Side-chain replacements in a minibinder against a SUKH-3 immunity protein

An arginine on one of the target's helices stood out at the binding site, offering both a positive charge for salt bridges and a long stem for nonpolar contact. The target was the SUKH-3 immunity protein of a toxin-antitoxin system from Actinomycetes, and the binder was a two-helix protein of 64 residues. All structures and outcomes described here were computed, and no affinity was measured.

Target sequence: MIELGADPVGRIRQIFAAAVADGLRGDSVSGASDAEIDAWATGQGARAVPAAVREVLRLLGRDHGLWLAGSSLGVVAVQRQAKNHLVATLPSLGDPLVDPEGALVLVDHQSYTFHVVDGADLDLPDPPVWLVTEREGSEKRWGTVSFWFRALTPDVARLRERLEIMQELDSGRVPGWARFIEPR

Starting binder sequence: MKKESLREILERLLKLLFVLFPEFVRQIKSGGDPEFLRALIEEMQEVMEDIEEVLERMKEEEGR

A model of the two together, with the target as the first chain:
């Protein structure tokens, strides 16, 4: 059973540790340094990095492995260009953010869908995360970054079970995601 | 390691669908990210392919 800690940093660490315990390869992700995280936020025009965001990026900020494998996430993949696209899209969605210029883009999927922390919320240790989709709308989809991280954490136990079944079948198939899972 | 019967493997595959399908429904109800929906569909398709493989092998075993 995963026990959520008293603070968001502890919760994020526990979620990640559970994934590793279920079989996630530790070397399938790599974290960013605080200096890299600070430069990334400054490059987006953000005034601060919430503690929960910083912890996620310390864990997987350079290489996010299984987390949203088809999207851009982290300090290498999500840069000023993603922010510019977000800012350009928001007026057509009714300007939902209080501080779009100061917002942090956490995830960019082909400049169509974004996961965003409002610039006005950056002083909160575990702020809400918005889902913004071009031509569709925006919504405060996750109440906190720590919940966002939990919700988007891959079900490693399920993937490991699938891999074990494929081995029992001796199918010869090796899916791309298998490289992220520890063999038994 | 003890090798499981094809029936046991089929049951495990069905349990995976029981995990995947409610997750897919939850994502649709929440207006979930299209990439998440696509990934879940692909995973369900892969599990169904494994189920088909198991069913084919079960037919062959019954033919003995």
């Amino acid at each position: 059973m995963i026990e959520l800690g008293a603070d968001p940093v502890g919760r994020i660490r526990q979620i990640f540790a559970a994934a590793v315990a279920d079989g996630l390869r530790g070397d399938s992700v790599s974290g960013a340094s605080d200096a890299e995280i600070d430069a990334w936020a400054t490059g987006q025009g953000a005034r601060a990095v919430p503690a929960a965001v910083r912890e996620v990026l310390r864990l997987l900020g350079r290489d996010h492995g299984l987390w949203l494998a088809g999207s851009s996430l982290g300090v290498v993949a999500v840069q000023r260009q993603a922010k510019n696209h977000l800012v350009a899209t928001l007026p057509s969605l009714g300007d939902p953010l209080v501080d779009p210029e100061g917002a942090l883009v956490l995830v960019d999927h082909q400049s169509y869908t974004f996961h965003v922390v409002d610039g006005a919320d950056l002083d909160l240790p575990d702020p809400p995360v918005w889902l913004v989709t071009e031509r569709e709308g925006s919504e405060k989809r996750w109440g906190t970054v720590s919940f966002w991280f939990r919700a988007l954490t891959p079900d490693v136990a399920r993937l490991r079970e699938r891999l074990e079944i494929m081995q029992e079948l001796d199918s010869g198939r090796v899916p791309g995601w298998a490289r992220f899972i520890e063999p038994r | 390691m003890k090798k499981e019967s094809l029936r046991e493997i089929l049951e495990r595959l069905l349990k995976l669908l029981f995990v995947l399908f409610p997750e897919f429904v939850r994502q649709i109800k929440s207006g979930g990210d299209p990439e998440f929906l696509r990934a879940l569909i692909e995973e369900m398709q892969e599990v169904m392919e494994d189920i088909e493989e198991v069913l084919e092998r079960m037919k062959e075993e019954e033919g003995r």

That arginine, Arg162, lay in a helical stretch of the target running from Arg158 to Leu169, against which both binder helices rested. The start of the binder's second helix reached toward target strands bearing His109 and Thr113. Each variant was compared with the parent sequence, meaning the best design up to that point.

Given the replacement Met1 to Asn, the binder was predicted to bind about as before. The N-terminal methionine had only grazed the target's Glu168, and asparagine made no lasting contact, so little seemed at stake. The parent sequence was kept.

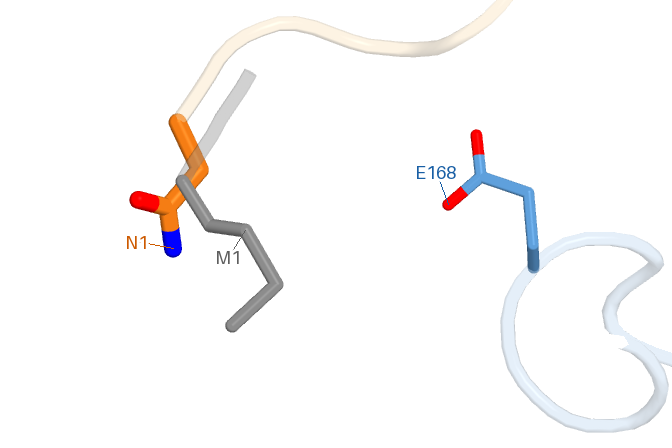
Met1 to Asn near Glu168, with the old side chain in gray, the new one in orange and target residues in blue. Throughout, dashed lines are the polar contacts of just the one model drawn; some don't hold up in repeat predictions, and the text doesn't count them.

The sequence containing Val19 to Ile and Leu20 to Arg was predicted to bind far more loosely and was discarded. Both original residues, in the first helix, had rested against the target's Arg158, and the variant could not be placed reliably. Repulsion between the two arginines was a plausible cause, although neither replacement was tested alone.

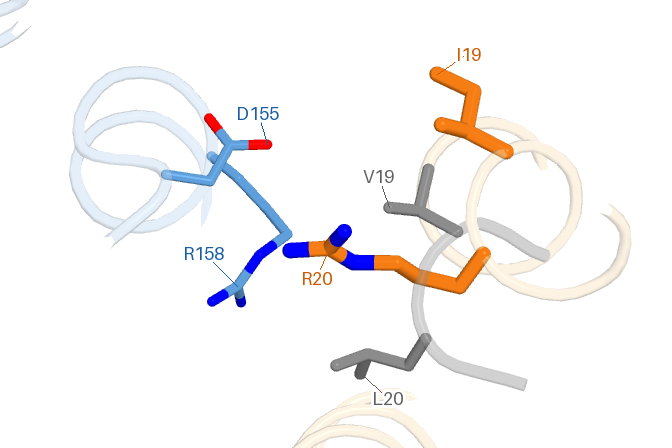
Val19 to Ile and Leu20 to Arg, with the target's Asp155 and Arg158.

Arg38 to Glu, in the second helix, was evaluated as neutral for predicted binding and was not retained. Neither side chain held a steady contact with the target, which probably explained why reversing the charge mattered so little.

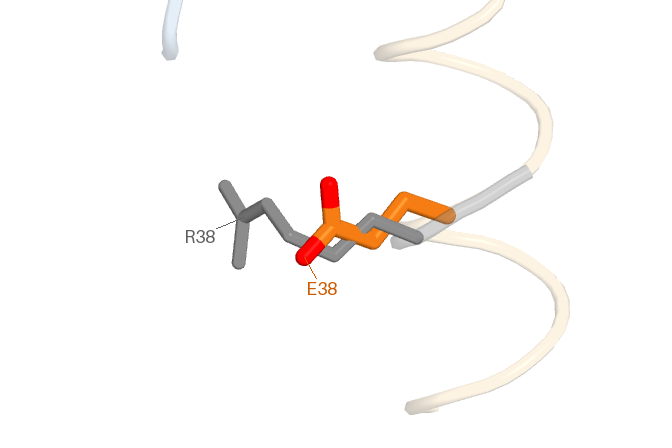
Arg38 to Glu, with no target residue near enough to be drawn.

Leu16 to Ile counted as a draw in predicted binding, leaving the parent sequence in place. Isoleucine lay against the same target residues as leucine, namely Arg158, Glu161 and Arg162. Their hydrocarbon stems apparently accommodated either isomer at this first-helix position.

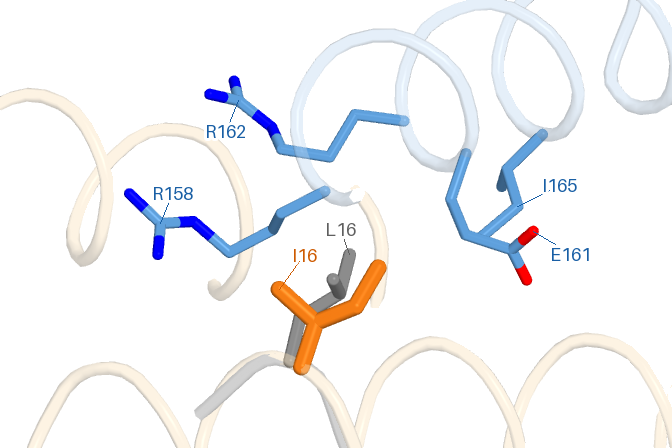
Leu16 to Ile among the target's Arg158, Glu161, Arg162 and Ile165.

Introducing Glu43 to Met sharply lowered the predicted affinity, and the replacement was dropped. From the second helix, the glutamate had formed salt bridges with the target's Arg158 and Arg162. Methionine has a similar reach but no charge, and without those ion pairs no dependable binding arrangement emerged.

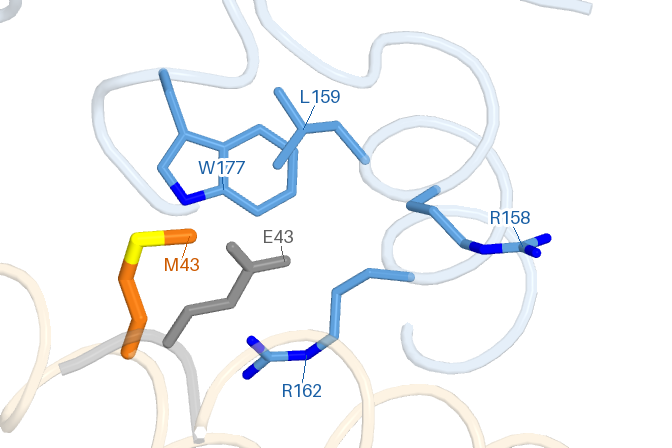
Glu43 to Met, with the target's Arg158, Leu159, Arg162 and Trp177.

With Glu35 to Ile, the binder was expected to bind better, and this variant became the parent sequence. The glutamate, early in the second helix, had touched and hydrogen-bonded to the target's His109. Isoleucine gave up that bond but lay against both His109 and Thr113, suggesting that covering this strand surface was worth more than one polar interaction. Elsewhere, the binder's Asp33 met Leu131, and its Glu46 gained a hydrogen bond to Trp177.

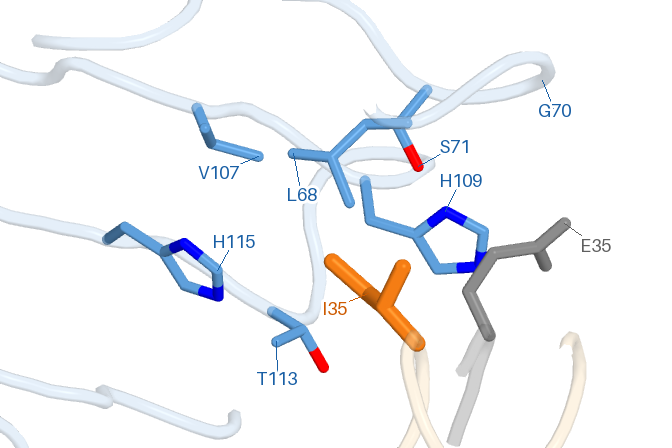
Glu35 to Ile, with target residues including Leu68, His109, Thr113 and His115.

The sequence containing Leu16 to Val, Leu20 to Ile and Glu53 to Tyr bound with essentially unchanged tightness in the prediction and was set aside. Valine kept the target's Arg158 and Arg162 but lost Glu161, while Ile20 stayed against Arg158. In the second helix, where Glu53 had made no steady contact, tyrosine reached the target's Leu169 and Ser171, although the binder's Arg57 stopped leaning on Leu169. Gains and losses may have cancelled.

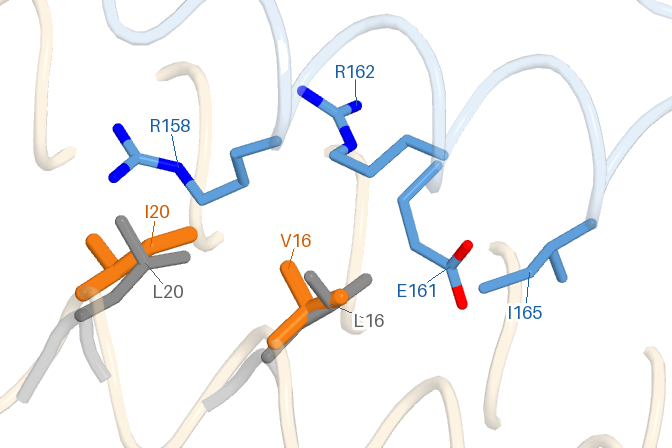
Leu16 to Val and Leu20 to Ile, with the target's Arg158, Glu161, Arg162 and Ile165.

Leu16 to Trp and Phe36 to Val were assessed together as strongly unfavorable for predicted binding and were rejected. In the second helix, Phe36 had nestled among the target's Leu68, Trp142, Ala151 and Leu152, whereas valine merely brushed Leu152. Tryptophan lost contact with Arg162, and the binder's Leu20 came away from Arg158. A new salt bridge from the binder's Glu49 to Arg173 did not compensate. An emptied hydrophobic patch, crowding at position 16, or both could have been responsible.

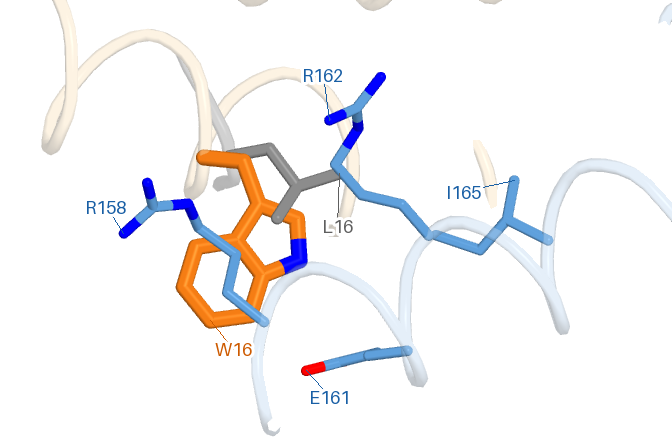
Leu16 to Trp, with the target's Arg158, Glu161, Arg162 and Ile165.

Leu20 to Ile on its own was judged neutral for modelled binding and was not carried forward. Isoleucine covered the target's Arg158 as leucine had, consistent with either aliphatic residue sufficing. The binder's Ile35 also picked up Leu68, without evident benefit.

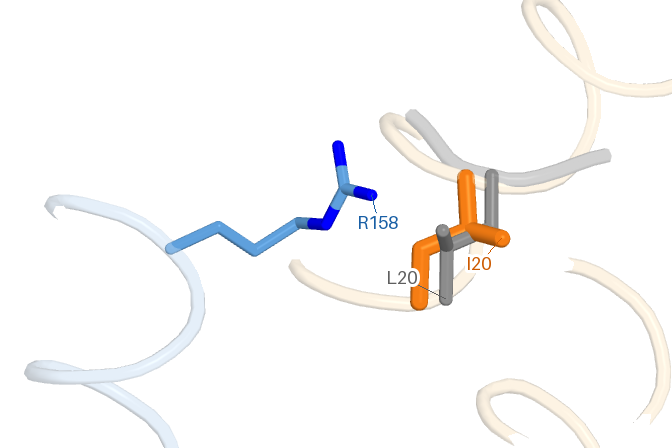
Leu20 to Ile beside the target's Arg158.

Introducing Glu43 to Trp greatly reduced the computed affinity, so the parent sequence stood. The salt bridges to the target's Arg158 and Arg162 were again forfeited, and the binder had no credible placement. Since a flexible chain and a large ring had fared alike, the missing negative charge was the simplest explanation.

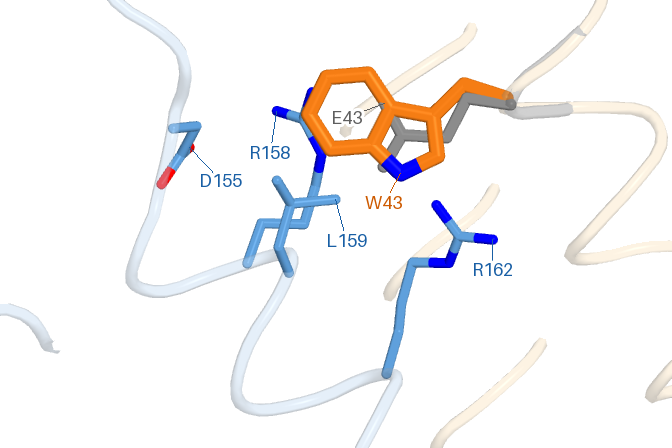
Glu43 to Trp, laid onto the parent's pose, with the target's Asp155, Arg158, Leu159 and Arg162.

Given Leu6 to Val and Leu16 to Ile, the binder was predicted to bind better, and both were carried forward. Near the start of the first helix, valine lost leucine's glancing contact with the target's Leu169, while Ile16 kept Arg158 and Arg162 but not Glu161. These losses did not explain the improvement. The new contacts arose elsewhere, between binder Pro34 and target Thr113, Ile35 and His115, and Glu53 and Ser171, so the binder may have settled slightly differently. Ile16 alone had been neutral, but in an earlier parent, and the credit could not be divided.

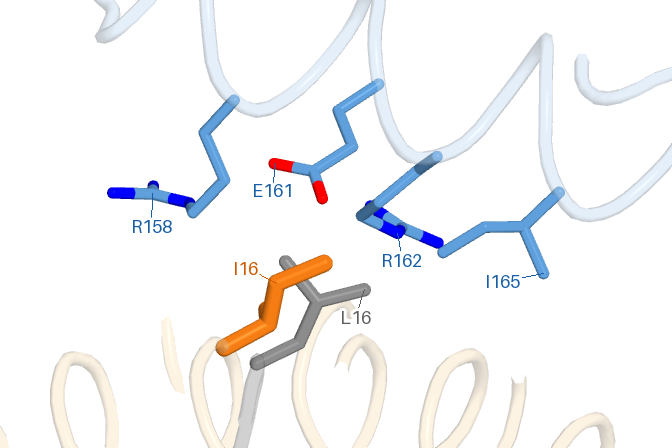
Leu16 to Ile, with the target's Arg158, Glu161, Arg162 and Ile165.

The sequence containing Leu20 to Ile, Glu23 to His and Glu53 to Tyr was predicted to bind more loosely and was not adopted. Ile20 remained against the target's Arg158, and position 23, in the first helix, had no steady contact with either side chain. Tyrosine kept Ser171 and gained Leu169, but surrendered the salt bridge that Glu53 now made with Arg173. The binder's Arg57 again ceased to rest on Leu169. No single replacement could be blamed.

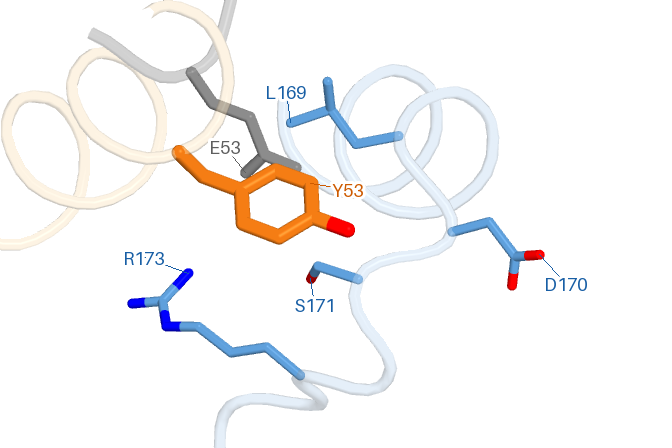
Glu53 to Tyr, with the target's Leu169, Asp170, Ser171 and Arg173.

Val6 to Leu with Glu23 to His was evaluated as unfavorable for predicted binding, and the parent sequence was retained. The restored leucine skimmed the target's Leu169, while the binder's Asp50 lost Leu169 and its Glu53 lost Ser171. His23 again made no lasting contact. Its presence in both this variant and the previous one made it a suspect, perhaps through the loss of negative charge facing an arginine-rich site, but it was never isolated.

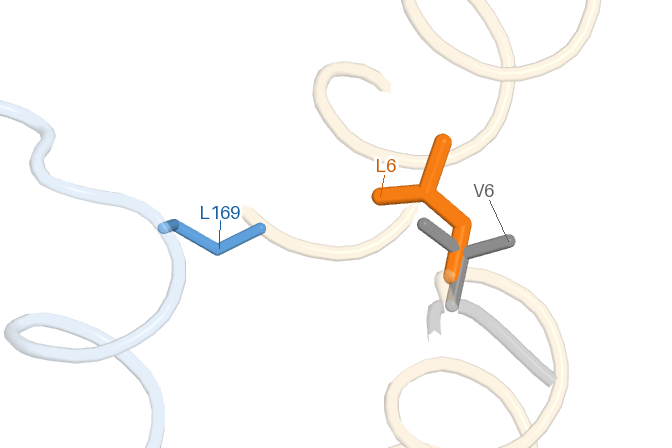
Val6 to Leu near the target's Leu169.

Pro34 to Gly amounted to a heavy loss in predicted binding and was discarded. At the head of the second helix, the proline ring had sat against the target's Tyr112 and Thr113, and with glycine no trustworthy pose was found. Glycine removes that nonpolar surface and loosens the backbone, and either effect could have mattered.

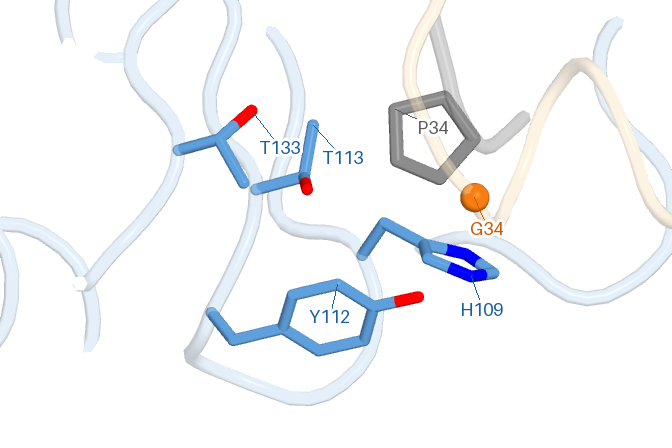
Pro34 to Gly, laid onto the parent's pose, with the target's His109, Tyr112, Thr113 and Thr133.

Introducing Glu4 to Ala, Glu49 to Ile and Glu53 to Tyr raised the predicted affinity, and all three were kept. In the N-terminal loop, alanine removed a negative charge close to the target's Glu168, probably easing repulsion. Both second-helix glutamates gave up salt bridges with Arg173. Ile49 instead lay along that arginine, and Tyr53 covered Leu169 and Ser171, again at the expense of the binder's Arg57 resting on Leu169. Because tyrosine had also appeared in neutral and weaker variants, the gain could be assigned only to the combination.

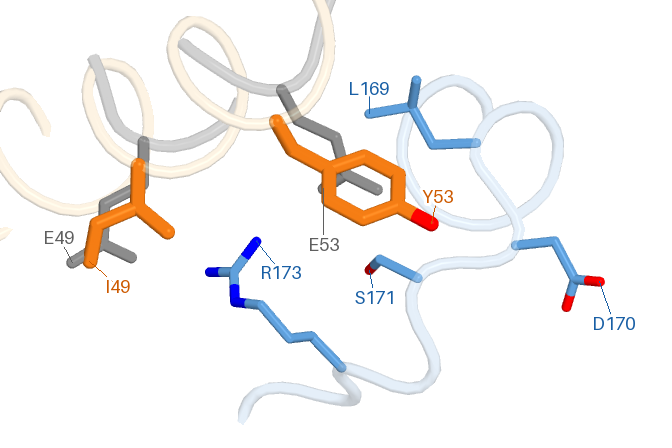
Glu49 to Ile and Glu53 to Tyr, with the target's Leu169, Asp170, Ser171 and Arg173.

This variant was the best design overall, with a confidently modelled interface and far better predicted binding than the start. It carried Glu4 to Ala, Leu6 to Val, Leu16 to Ile, Glu35 to Ile, Glu49 to Ile and Glu53 to Tyr.

Final binder sequence: MKKASVREILERLLKILFVLFPEFVRQIKSGGDPIFLRALIEEMQEVMIDIEYVLERMKEEEGR

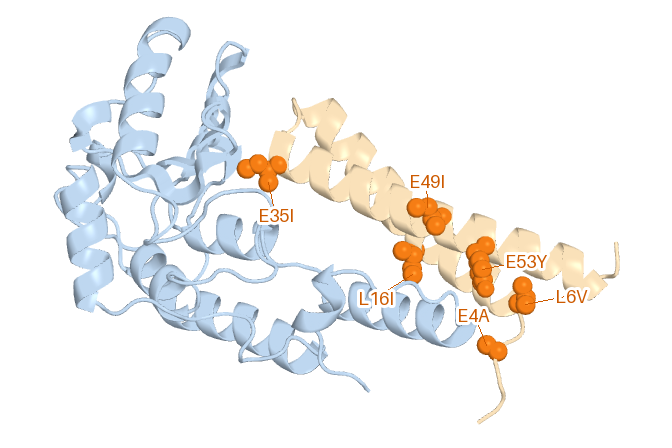
The final complex, with the target in pale blue, the binder in pale orange and side chains differing from the start as orange spheres.

Taken together, the predictions favored an acidic residue at binder position 43, paired with the target's Arg158 and Arg162 and accompanied by Glu46. Medium-sized aliphatic residues suited positions 16 and 20, against the stems of those arginines. At the strands, the predictions favored proline at 34 and isoleucine at 35, with phenylalanine at 36 on the neighboring hydrophobic patch. Ile49 and Tyr53 near the target's Leu169 and Arg173, with an uncharged residue at 4, were favored as a set, and Val6 only alongside Ile16. The clearest things to avoid were nonpolar replacements for Glu43 and glycine at 34. Combined replacements also argued, less certainly, against a positive charge at 20, a bulky ring at 16, a small side chain at 36 and histidine at 23.